# Designing an antibody Fv against an Alkalibacterium toxin

The surface this antibody covers mixes hydrophobic patches with lysines and arginines, spread across strands, loops and helices. It belongs to a PemK-like, MazF-like toxin of a type II toxin-antitoxin system from Alkalibacterium.

Target sequence: MHGSKMMNKTISPNDVVGLYVSYLDGTGGKRRPVLILKTYKEELSFFRLTSQYESKSSKIRKQYYPIKHWKEAGLKKPSWIDVGSVLKVNRTHLDSVTKIGALDTDDIDGLAQFIKKIDYHK

Starting design: VH: QVQLLESGGKLVKPGGSLRLSCAASGFPLDDYWMIWIRQAPGKGLEWISYIFAFFDNKIYADSLMGRFTISRDNAKNSLYLQMNSLRTEDTAVYYCARIERHESPSDDSPIAEIHWGQGTLVTVSS VL: DIVMTQSPLSLPVTPGEPASISCRSSQSLDEDDGGHLLEWYLQKPGQSPQLLIYLASNRFSGVPDRFSGSGSGTDFTLKISRVEAEDAGVYYCMQSLSFPLTFGGGTKVEIK

Backbone model:
């Protein structure tokens, strides 16, 4: 834990990390696993992860990529990547970023193929 | 400060072509989902096209597929809408907009905050 | 796509009087976690649209308490308890349940 939470060089694209994201109005927030897309200066861009797939509408499920090797990525349950939204957070405001793991090559490739095939018309 | 400035709207004849531009300032355009939205006189808002943040994926409204093309030039920090085979029903104010997502209690969708441009008027008439 | 329908399209209001704007969706905007994925925006003349209400009923930071949102399922309402001159503009509802994000046609609030 010493210093690694704030080390820029330890967070890379395709890392799976736990981080706290404040709500829009600053009255609270949510800690959740996320997939890092880009690190740029002090900003992290990410997709949210969720384990809640079965209860979602068919339209929502179309934007959820099923992580094939979620155990190897360090996750405790079957998990999906919500590719429908890119969120951002300034890492200078984070006091608890925890590296959970990273996507393996099969999931990196699978995610890229999934994004290319998304059809929001249906 | 986030600013979006559309330009290129004018009077064109049916069957014509027109390219709209949207200059973005205060943010890197490539980092956000961007959208073109139009509103015909007396009608509701109609989304036209999205382009994904970080990815080159594009989504078009079914009724406009094949006639309109969204594109992005990161060196100019600008978004474009190429409109071909224009029809009188394409007459509208065209808005460029940025989608910013914020965390929420919902797992399905984060809150979407739309940053709108001022719009540019396209008139298609004989 | 989820169709959003607003009424009225134009709403002239005397200062100090209440206003009410309706928004209906073509399918439920409710989630299992109790969320109602509906947002309200105001575009004042010459300005970018600004978020007023998120998740149907939560006021965004800095929004006066005369604004309130309510509703669930397919039927949503924005109320202004006492309209002020600065409230003039076009109000939009938008669903955030699924892509593509879709919004109503707007309600132009005019101060008489």
């Amino acid at each position: 834990m010493h210093g690694s939470k704030m080390m820029n060089k330890t967070i890379s694209p395709n890392d799976v990390v736990g981080l706290y994201v404040s709500y829009l109005d600053g009255t609270g927030g949510k800690r959740r696993p996320v997939l890092i897309l880009k690190t740029y200066k002090e900003e992290l861009s990410f997709f949210r992860l969720t384990s809640q797939y079965e209860s979602k509408s068919s339209k929502i499920r179309k934007q959820y990529y099923p992580i094939k090797h979620w155990k190897e990525a360090g996750l405790k349950k079957p998990s999906w990547i919500d590719v429908g939204s890119v969120l951002k957070v300034n890492r200078t405001h984070l006091d608890s970023v925890t590296k959970i793991g990273a996507l393996d090559t099969d999931d990196i490739d699978g995610l890229a193929q999934f994004i290319k095939k998304i059809d929001y018309h249906k | 400060q986030v600013q979006l400035l559309e330009s290129g709207g004018k009077l064109v004849k049916p069957g014509g072509s027109l390219r709209l531009s949207c200059a973005a300032s205060g943010f890197p355009l490539d980092d956000y989902w961007m959208i073109w939205i139009r509103q015909a006189p007396g009608k509701g808002l109609e989304w036209i096209s999205y382009i994904f943040a970080f990815f080159d994926n594009k989504i078009y409204a079914d009724s406009l597929m094949g006639r309109f093309t969204i594109s992005r030039d990161n060196a100019k920090n600008s978004l474009y809408l190429q409109m071909n085979s224009l029809r009188t029903e394409d007459t509208a104010v065209y808005y460029c907009a940025r989608i910013e997502r914020h965390e929420s209690p919902s797992d399905d969708s984060p809150i979407a905050e739309i940053h709108w441009g001022q719009g540019t008027l396209v008139t298609v008439s004989s | 796509d989820i169709v959003m329908t607003q009424s009225p399209l134009s709403l002239p209001v005397t200062p100090g009087e209440p206003a009410s704007i309706s928004c209906r969706s073509s399918q439920s905007l409710d989630e299992d976690d109790g969320g109602h994925l509906l947002e309200w925006y105001l575009q004042k003349p010459g300005q970018s649209p600004q978020l007023l209400i998120y998740l149907a009923s939560n006021r965004f930071s800095g929004v006066p308490d005369r604004f309130s949102g309510s509703g669930s399922g397919t039927d949503f309402t924005l109320k202004i308890s006492r309209v002020e001159a600065e409230d003039a503009g076009v109000y939009y509802c938008m669903q955030s349940l699924s892509f593509p994000l879709t919004f109503g046609g707007g309600t132009k609030v005019e101060i008489k």

All structures and binding outcomes here are computed predictions, not measurements. Numbering runs sequentially along each chain. Binder residues are marked VH or VL, and unmarked residues are the target's. Each candidate is built on and compared with the reference, the best design so far.

## VH Ile59 to Leu

Problem: Does moving a side-chain branch in CDR-H2 matter?

Solution: The substitution is predicted to be neutral, so the starting design remains the reference. Leucine still touches Tyr120 but loses His121, suggesting that the latter contact contributes little.

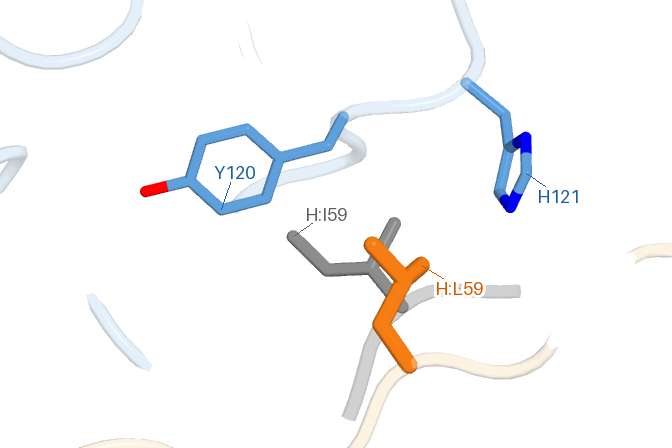
VH Ile59 (gray) to Leu (orange), with target Tyr120 and His121 in blue. These views use one predicted model apiece and draw its polar contacts as dashes; a bond that most other predictions lack is treated as absent in the text.

## VH Arg101 to Lys

Problem: What comes of exchanging one positive residue for another in CDR-H3?

Solution: Computed binding goes up, and this becomes the reference. Lysine keeps arginine's contacts with Ser85 and Leu87 and adds a hydrogen bond to the Gly84 backbone, perhaps because its smaller tip fits there. Meanwhile, VH Asp107 trades a salt bridge with Lys30 for a hydrogen bond to Thr50.

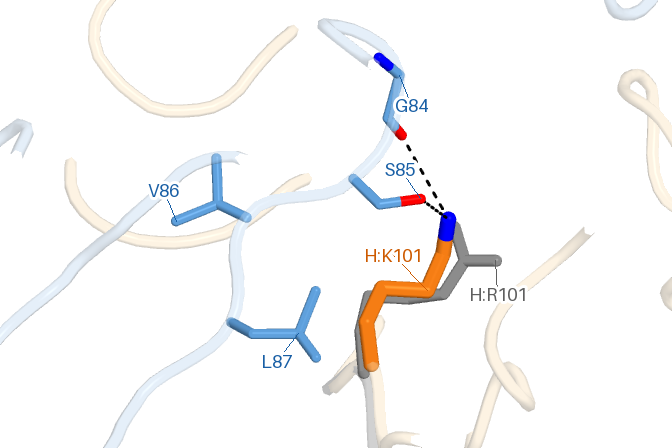
VH Arg101 to Lys, beside target Gly84, Ser85 and Leu87.

## VH Phe54 to Glu

Problem: How does an acid fare in place of this CDR-H2 ring?

Solution: The candidate ranks far lower. Phenylalanine lies against Leu37, Lys38, Ser45 and Val86, whereas the variant cannot be placed reliably. Burying a charge in this partly hydrophobic patch is probably costly.

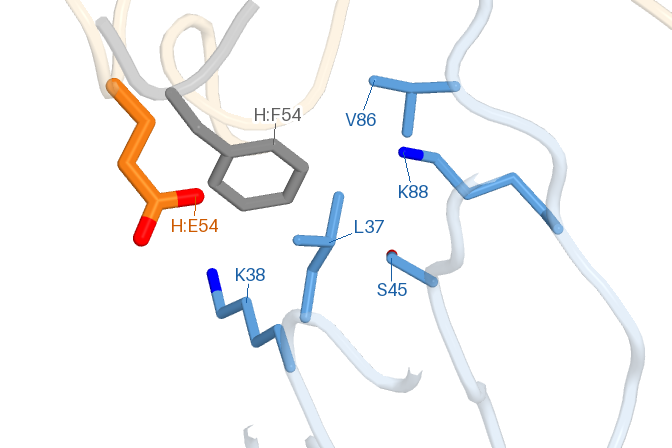
VH Phe54 to Glu, overlaid on the earlier pose, with target Leu37, Lys38, Ser45 and Val86.

## VH Tyr32 to Pro and VH Asp108 to Asn

Problem: What happens when CDR-H1 gains a proline and CDR-H3 loses a charge?

Solution: The modelled interaction gets much weaker. Proline only grazes Lys88, where tyrosine rested. Asparagine scarcely reaches Arg48, giving up aspartate's salt bridge with Lys56 and backbone hydrogen bonds to Arg48 and Tyr64. Either substitution, or both, could be responsible.

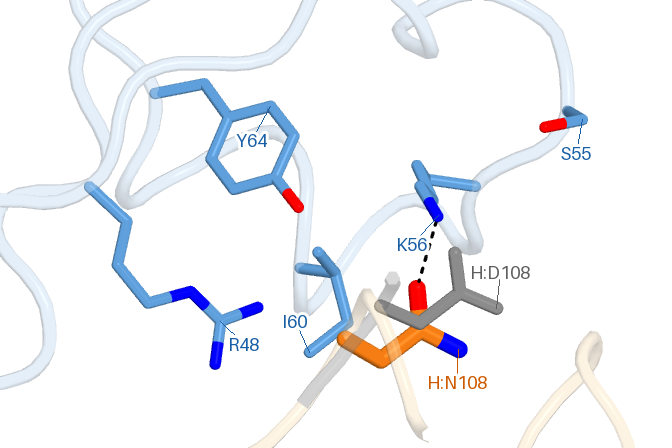
VH Asp108 to Asn, with target Arg48, Lys56 and Tyr64.

## VH Asn57 to Met

Problem: Does a longer, nonpolar side chain suit this CDR-H2 position?

Solution: Computed binding goes down sharply. Asparagine touches Ile115 and hydrogen-bonds to its backbone; with methionine, the binding pose is uncertain. Methionine's side chain cannot replace that bond, which may anchor the loop.

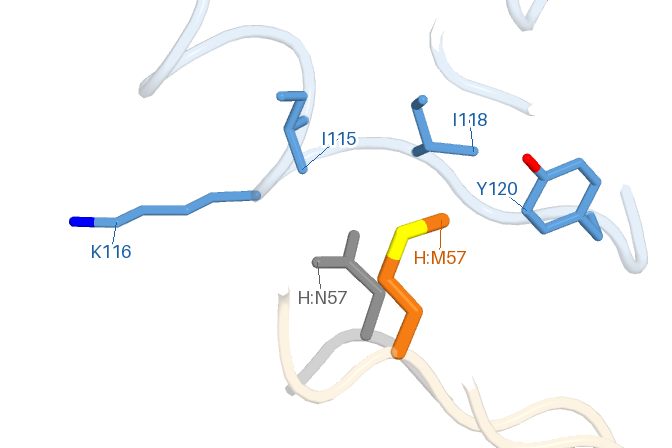
VH Asn57 to Met, near target Ile115, Lys116 and Ile118.

## VH Tyr32 to His

Problem: What does a smaller ring do in CDR-H1?

Solution: This candidate is predicted to bind more weakly. Histidine still meets Lys88 but plausibly offers its hydrocarbon stem less surface. Neighbouring VH Asp31 swaps its backbone hydrogen bond to Lys88 for a salt bridge, and VH Asp107 loses its bond to Thr50.

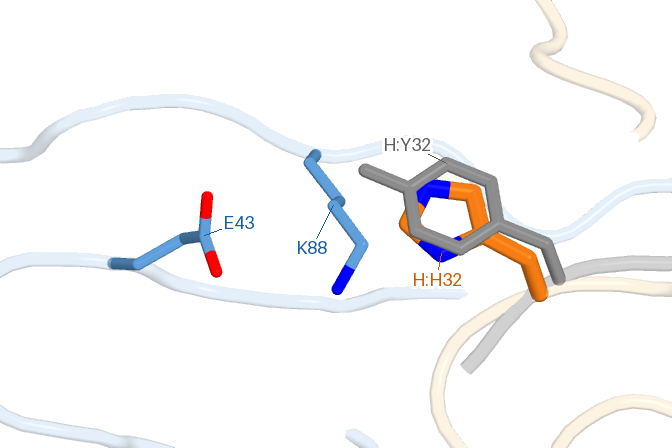
VH Tyr32 to His, with target Glu43 and Lys88.

## VH Phe55 to His and VL Leu97 to Val

Problem: How do a polar ring in CDR-H2 and a shorter side chain in CDR-L3 combine?

Solution: The pair is predicted to be strongly deleterious. Histidine keeps Ile115 but loses Phe47, while valine gives up leucine's glancing contact with Ile60. Lost aromatic packing is a plausible cause, though neither substitution is tested alone.

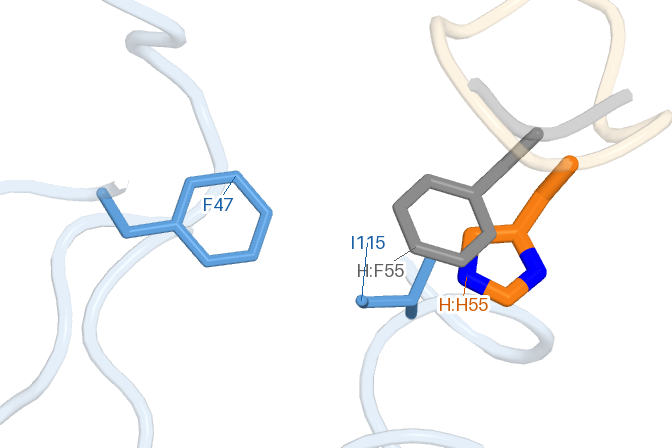
VH Phe55 to His, beside target Phe47 and Ile115.

## VH Phe54 to Gln

Problem: Can an uncharged amide stand in for this CDR-H2 phenylalanine?

Solution: The candidate is predicted to bind far more weakly. The ring's fit against Leu37, Lys38, Ser45 and Val86 gives way to an uncertain pose. Since glutamine and glutamate fare alike, the missing hydrophobic ring probably matters more than charge.

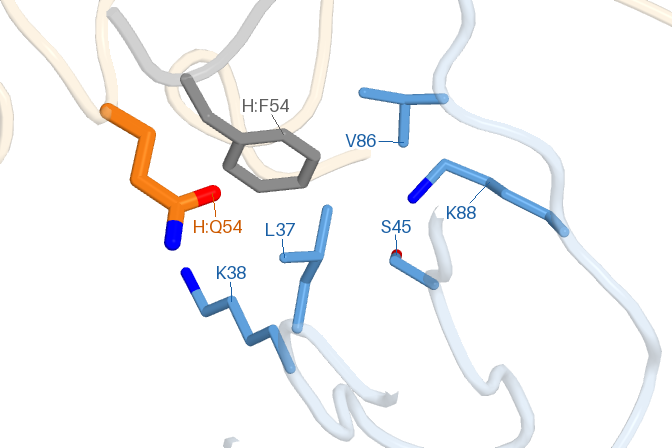
VH Phe54 to Gln, with target Leu37, Lys38, Ser45 and Val86.

## VH Ala53 to Met and VL Phe99 to Trp

Problem: What follows from enlarging residues in CDR-H2 and CDR-L3?

Solution: The pair ranks much lower. Methionine loses alanine's contact with Val86, and adjacent VH Phe54 leaves Lys38, Ser45 and Val86. Tryptophan retains Tyr120 but loses a backbone hydrogen bond to Lys59. Crowding may displace CDR-H2, but the two effects cannot be separated.

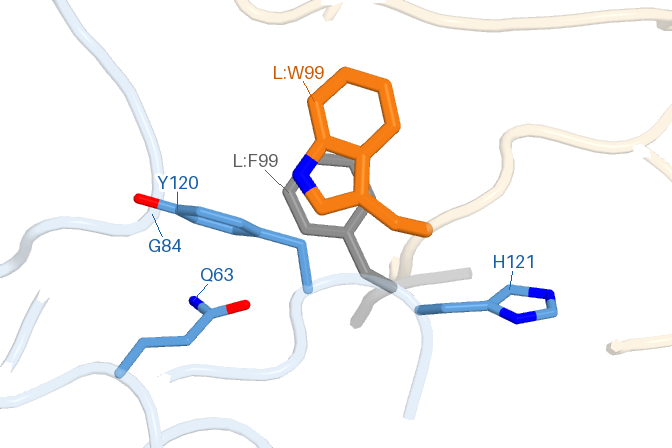
VL Phe99 to Trp, near target Gln63, Gly84 and Tyr120.

## VH Glu103 to Ile and VH Asp108 to Thr

Problem: What happens when two CDR-H3 acids become uncharged, branched residues?

Solution: The modelled interaction gets stronger, and both substitutions enter the reference. The pose shifts. Glutamate's salt bridges with Lys30, Arg32 and Arg48 disappear, while isoleucine settles against Phe46 and Val89 and pairs backbone to backbone with Lys88, as VH Lys101 now does too. Threonine touches Val21, where aspartate had instead bridged to Lys56. The new packing and backbone bonds apparently outweigh the lost charge pairs, although neither substitution can be credited alone.

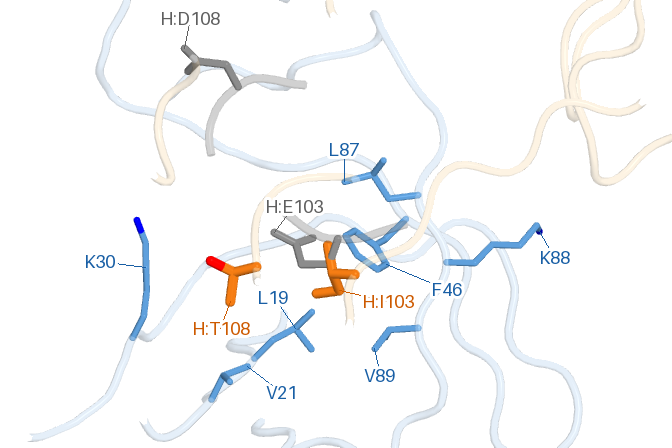
VH Glu103 to Ile and VH Asp108 to Thr, with the old binder overlaid on the new pose, near target Val21, Phe46, Lys88 and Val89.

## VH Pro110 to Glu

Problem: Is a negative charge useful at this CDR-H3 position?

Solution: Computed binding goes down. Proline rests on Arg48 and Leu87; glutamate keeps Leu87 and forms salt bridges with Arg32 and Arg48. However, VL Asp33 loses its own bridge to Arg48. The acids may compete, and the loop may miss proline's rigidity.

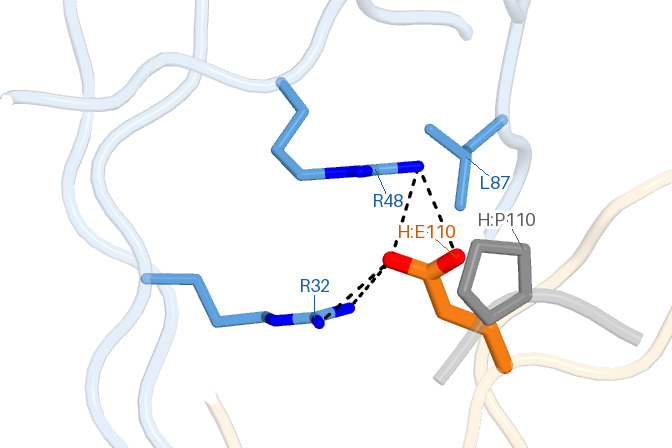
VH Pro110 to Glu, with target Arg32, Arg48 and Leu87.

## VH Ser106 to Ile

Problem: Does hydrophobic bulk matter midway along CDR-H3?

Solution: The candidate ranks about level and is not kept. Serine touches Leu24, while isoleucine finds no lasting partner, so that contact appears dispensable.

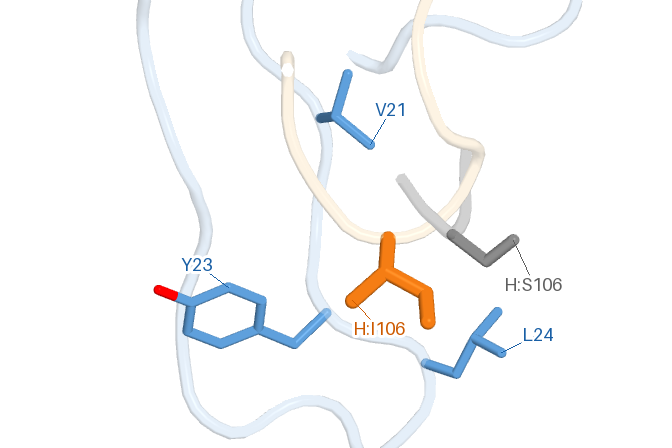
VH Ser106 to Ile, near target Val21, Tyr23 and Leu24.

## VH Asp107 to Thr

Problem: What does removing another CDR-H3 acid do?

Solution: Computed binding hardly changes, and the reference stands. In the shifted pose, neither side chain consistently engages the target, which probably explains the tolerance despite some rearranged contacts nearby.

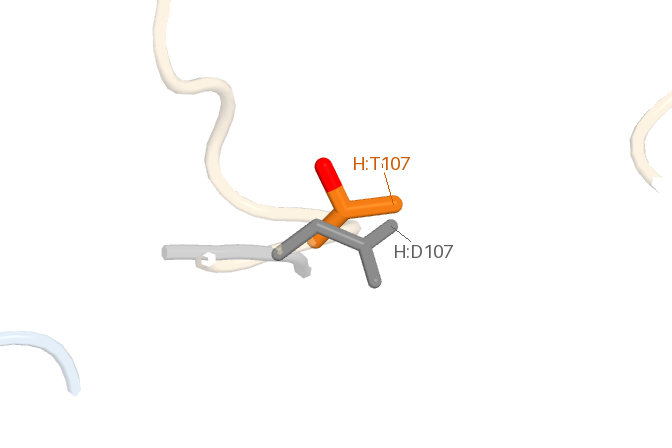
VH Asp107 to Thr, with no target residue close enough to show.

## VH Pro28 to Val

Problem: How does CDR-H1 respond to valine in place of proline?

Solution: The substitution is predicted to be neutral and is not carried forward. Both residues merely brush Lys38, consistent with a peripheral position.

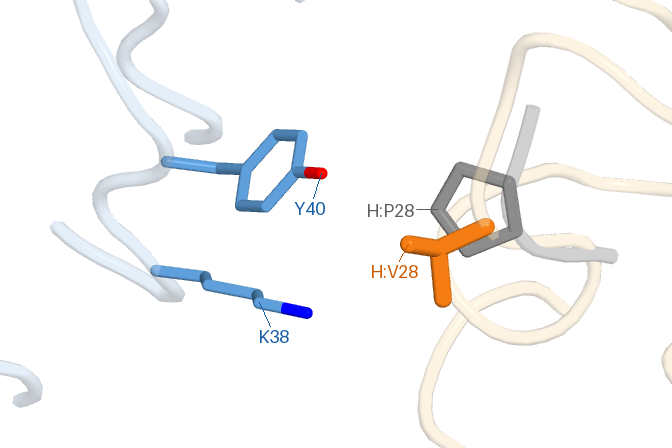
VH Pro28 to Val, near target Lys38 and Tyr40.

## VH Pro110 to Ile

Problem: Does a branched hydrophobic residue suit this CDR-H3 site?

Solution: The modelled interaction gets far weaker. Isoleucine touches Arg48 and Leu87 just as proline does, so its contacts do not explain the drop. Taken with the glutamate result, this suggests that proline holds the loop in a useful shape.

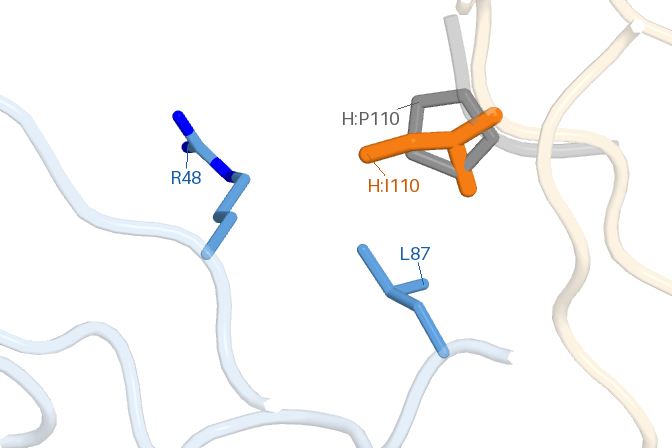
VH Pro110 to Ile, beside target Arg48 and Leu87.

## VH Trp33 to Tyr

Problem: What does a smaller, hydroxyl-bearing aromatic do in CDR-H1?

Solution: The candidate is predicted to bind more tightly and becomes the reference. Tryptophan leans on Tyr120, whereas tyrosine lies against Ser85 and Val86 and hydrogen-bonds to the Val83 backbone. VH Trp47 takes up Tyr120, and VH Phe52 moves from it to Ile115 and Ile118. The new bond and the repacking may both contribute.

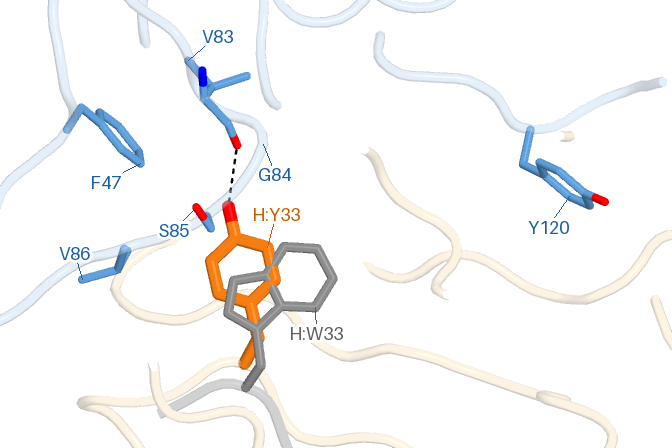
VH Trp33 to Tyr, with target Val83, Ser85, Val86 and Tyr120.

## What this target wants from a binder

The best design ranks far higher than the start. It carries VH Trp33 to Tyr, VH Arg101 to Lys, VH Glu103 to Ile and VH Asp108 to Thr.

Final design: VH: QVQLLESGGKLVKPGGSLRLSCAASGFPLDDYYMIWIRQAPGKGLEWISYIFAFFDNKIYADSLMGRFTISRDNAKNSLYLQMNSLRTEDTAVYYCARIEKHISPSDTSPIAEIHWGQGTLVTVSS VL: DIVMTQSPLSLPVTPGEPASISCRSSQSLDEDDGGHLLEWYLQKPGQSPQLLIYLASNRFSGVPDRFSGSGSGTDFTLKISRVEAEDAGVYYCMQSLSFPLTFGGGTKVEIK

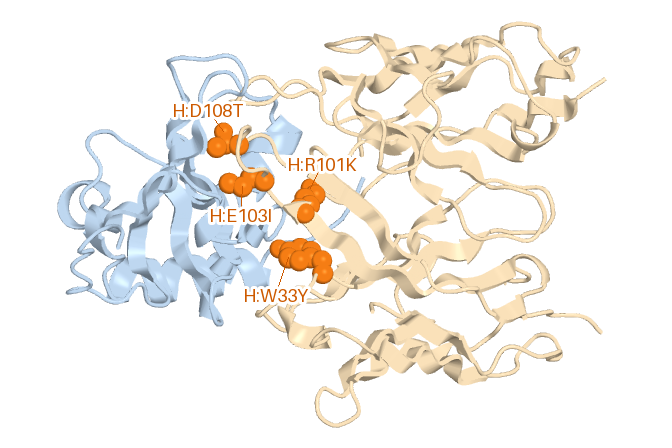
The final complex, with the target pale blue, the binder pale orange and the substituted side chains as orange spheres.

The predictions favor hydrophobic packing secured by hydrogen bonds to the target's backbone. They point to aromatic rings at VH Phe54, facing Leu37 and Val86, at VH Tyr32, along Lys88, and probably at VH Phe55, beside Phe47. Hydrogen-bonding side chains suit VH Tyr33 and VH Asn57, which reach the backbone of Val83 and Ile115, respectively.

In CDR-H3, they favor VH Lys101, the rigid VH Pro110, and the uncharged pair VH Ile103 and VH Thr108. In that arrangement, acids in CDR-L1 supply the salt bridges to Arg32, Arg48 and Lys56.

The predictions argue against making VH Phe54 polar, removing the amide of VH Asn57, shrinking VH Tyr32 or replacing VH Pro110. Even on a surface rich in positive charge, a new salt bridge need not raise computed binding.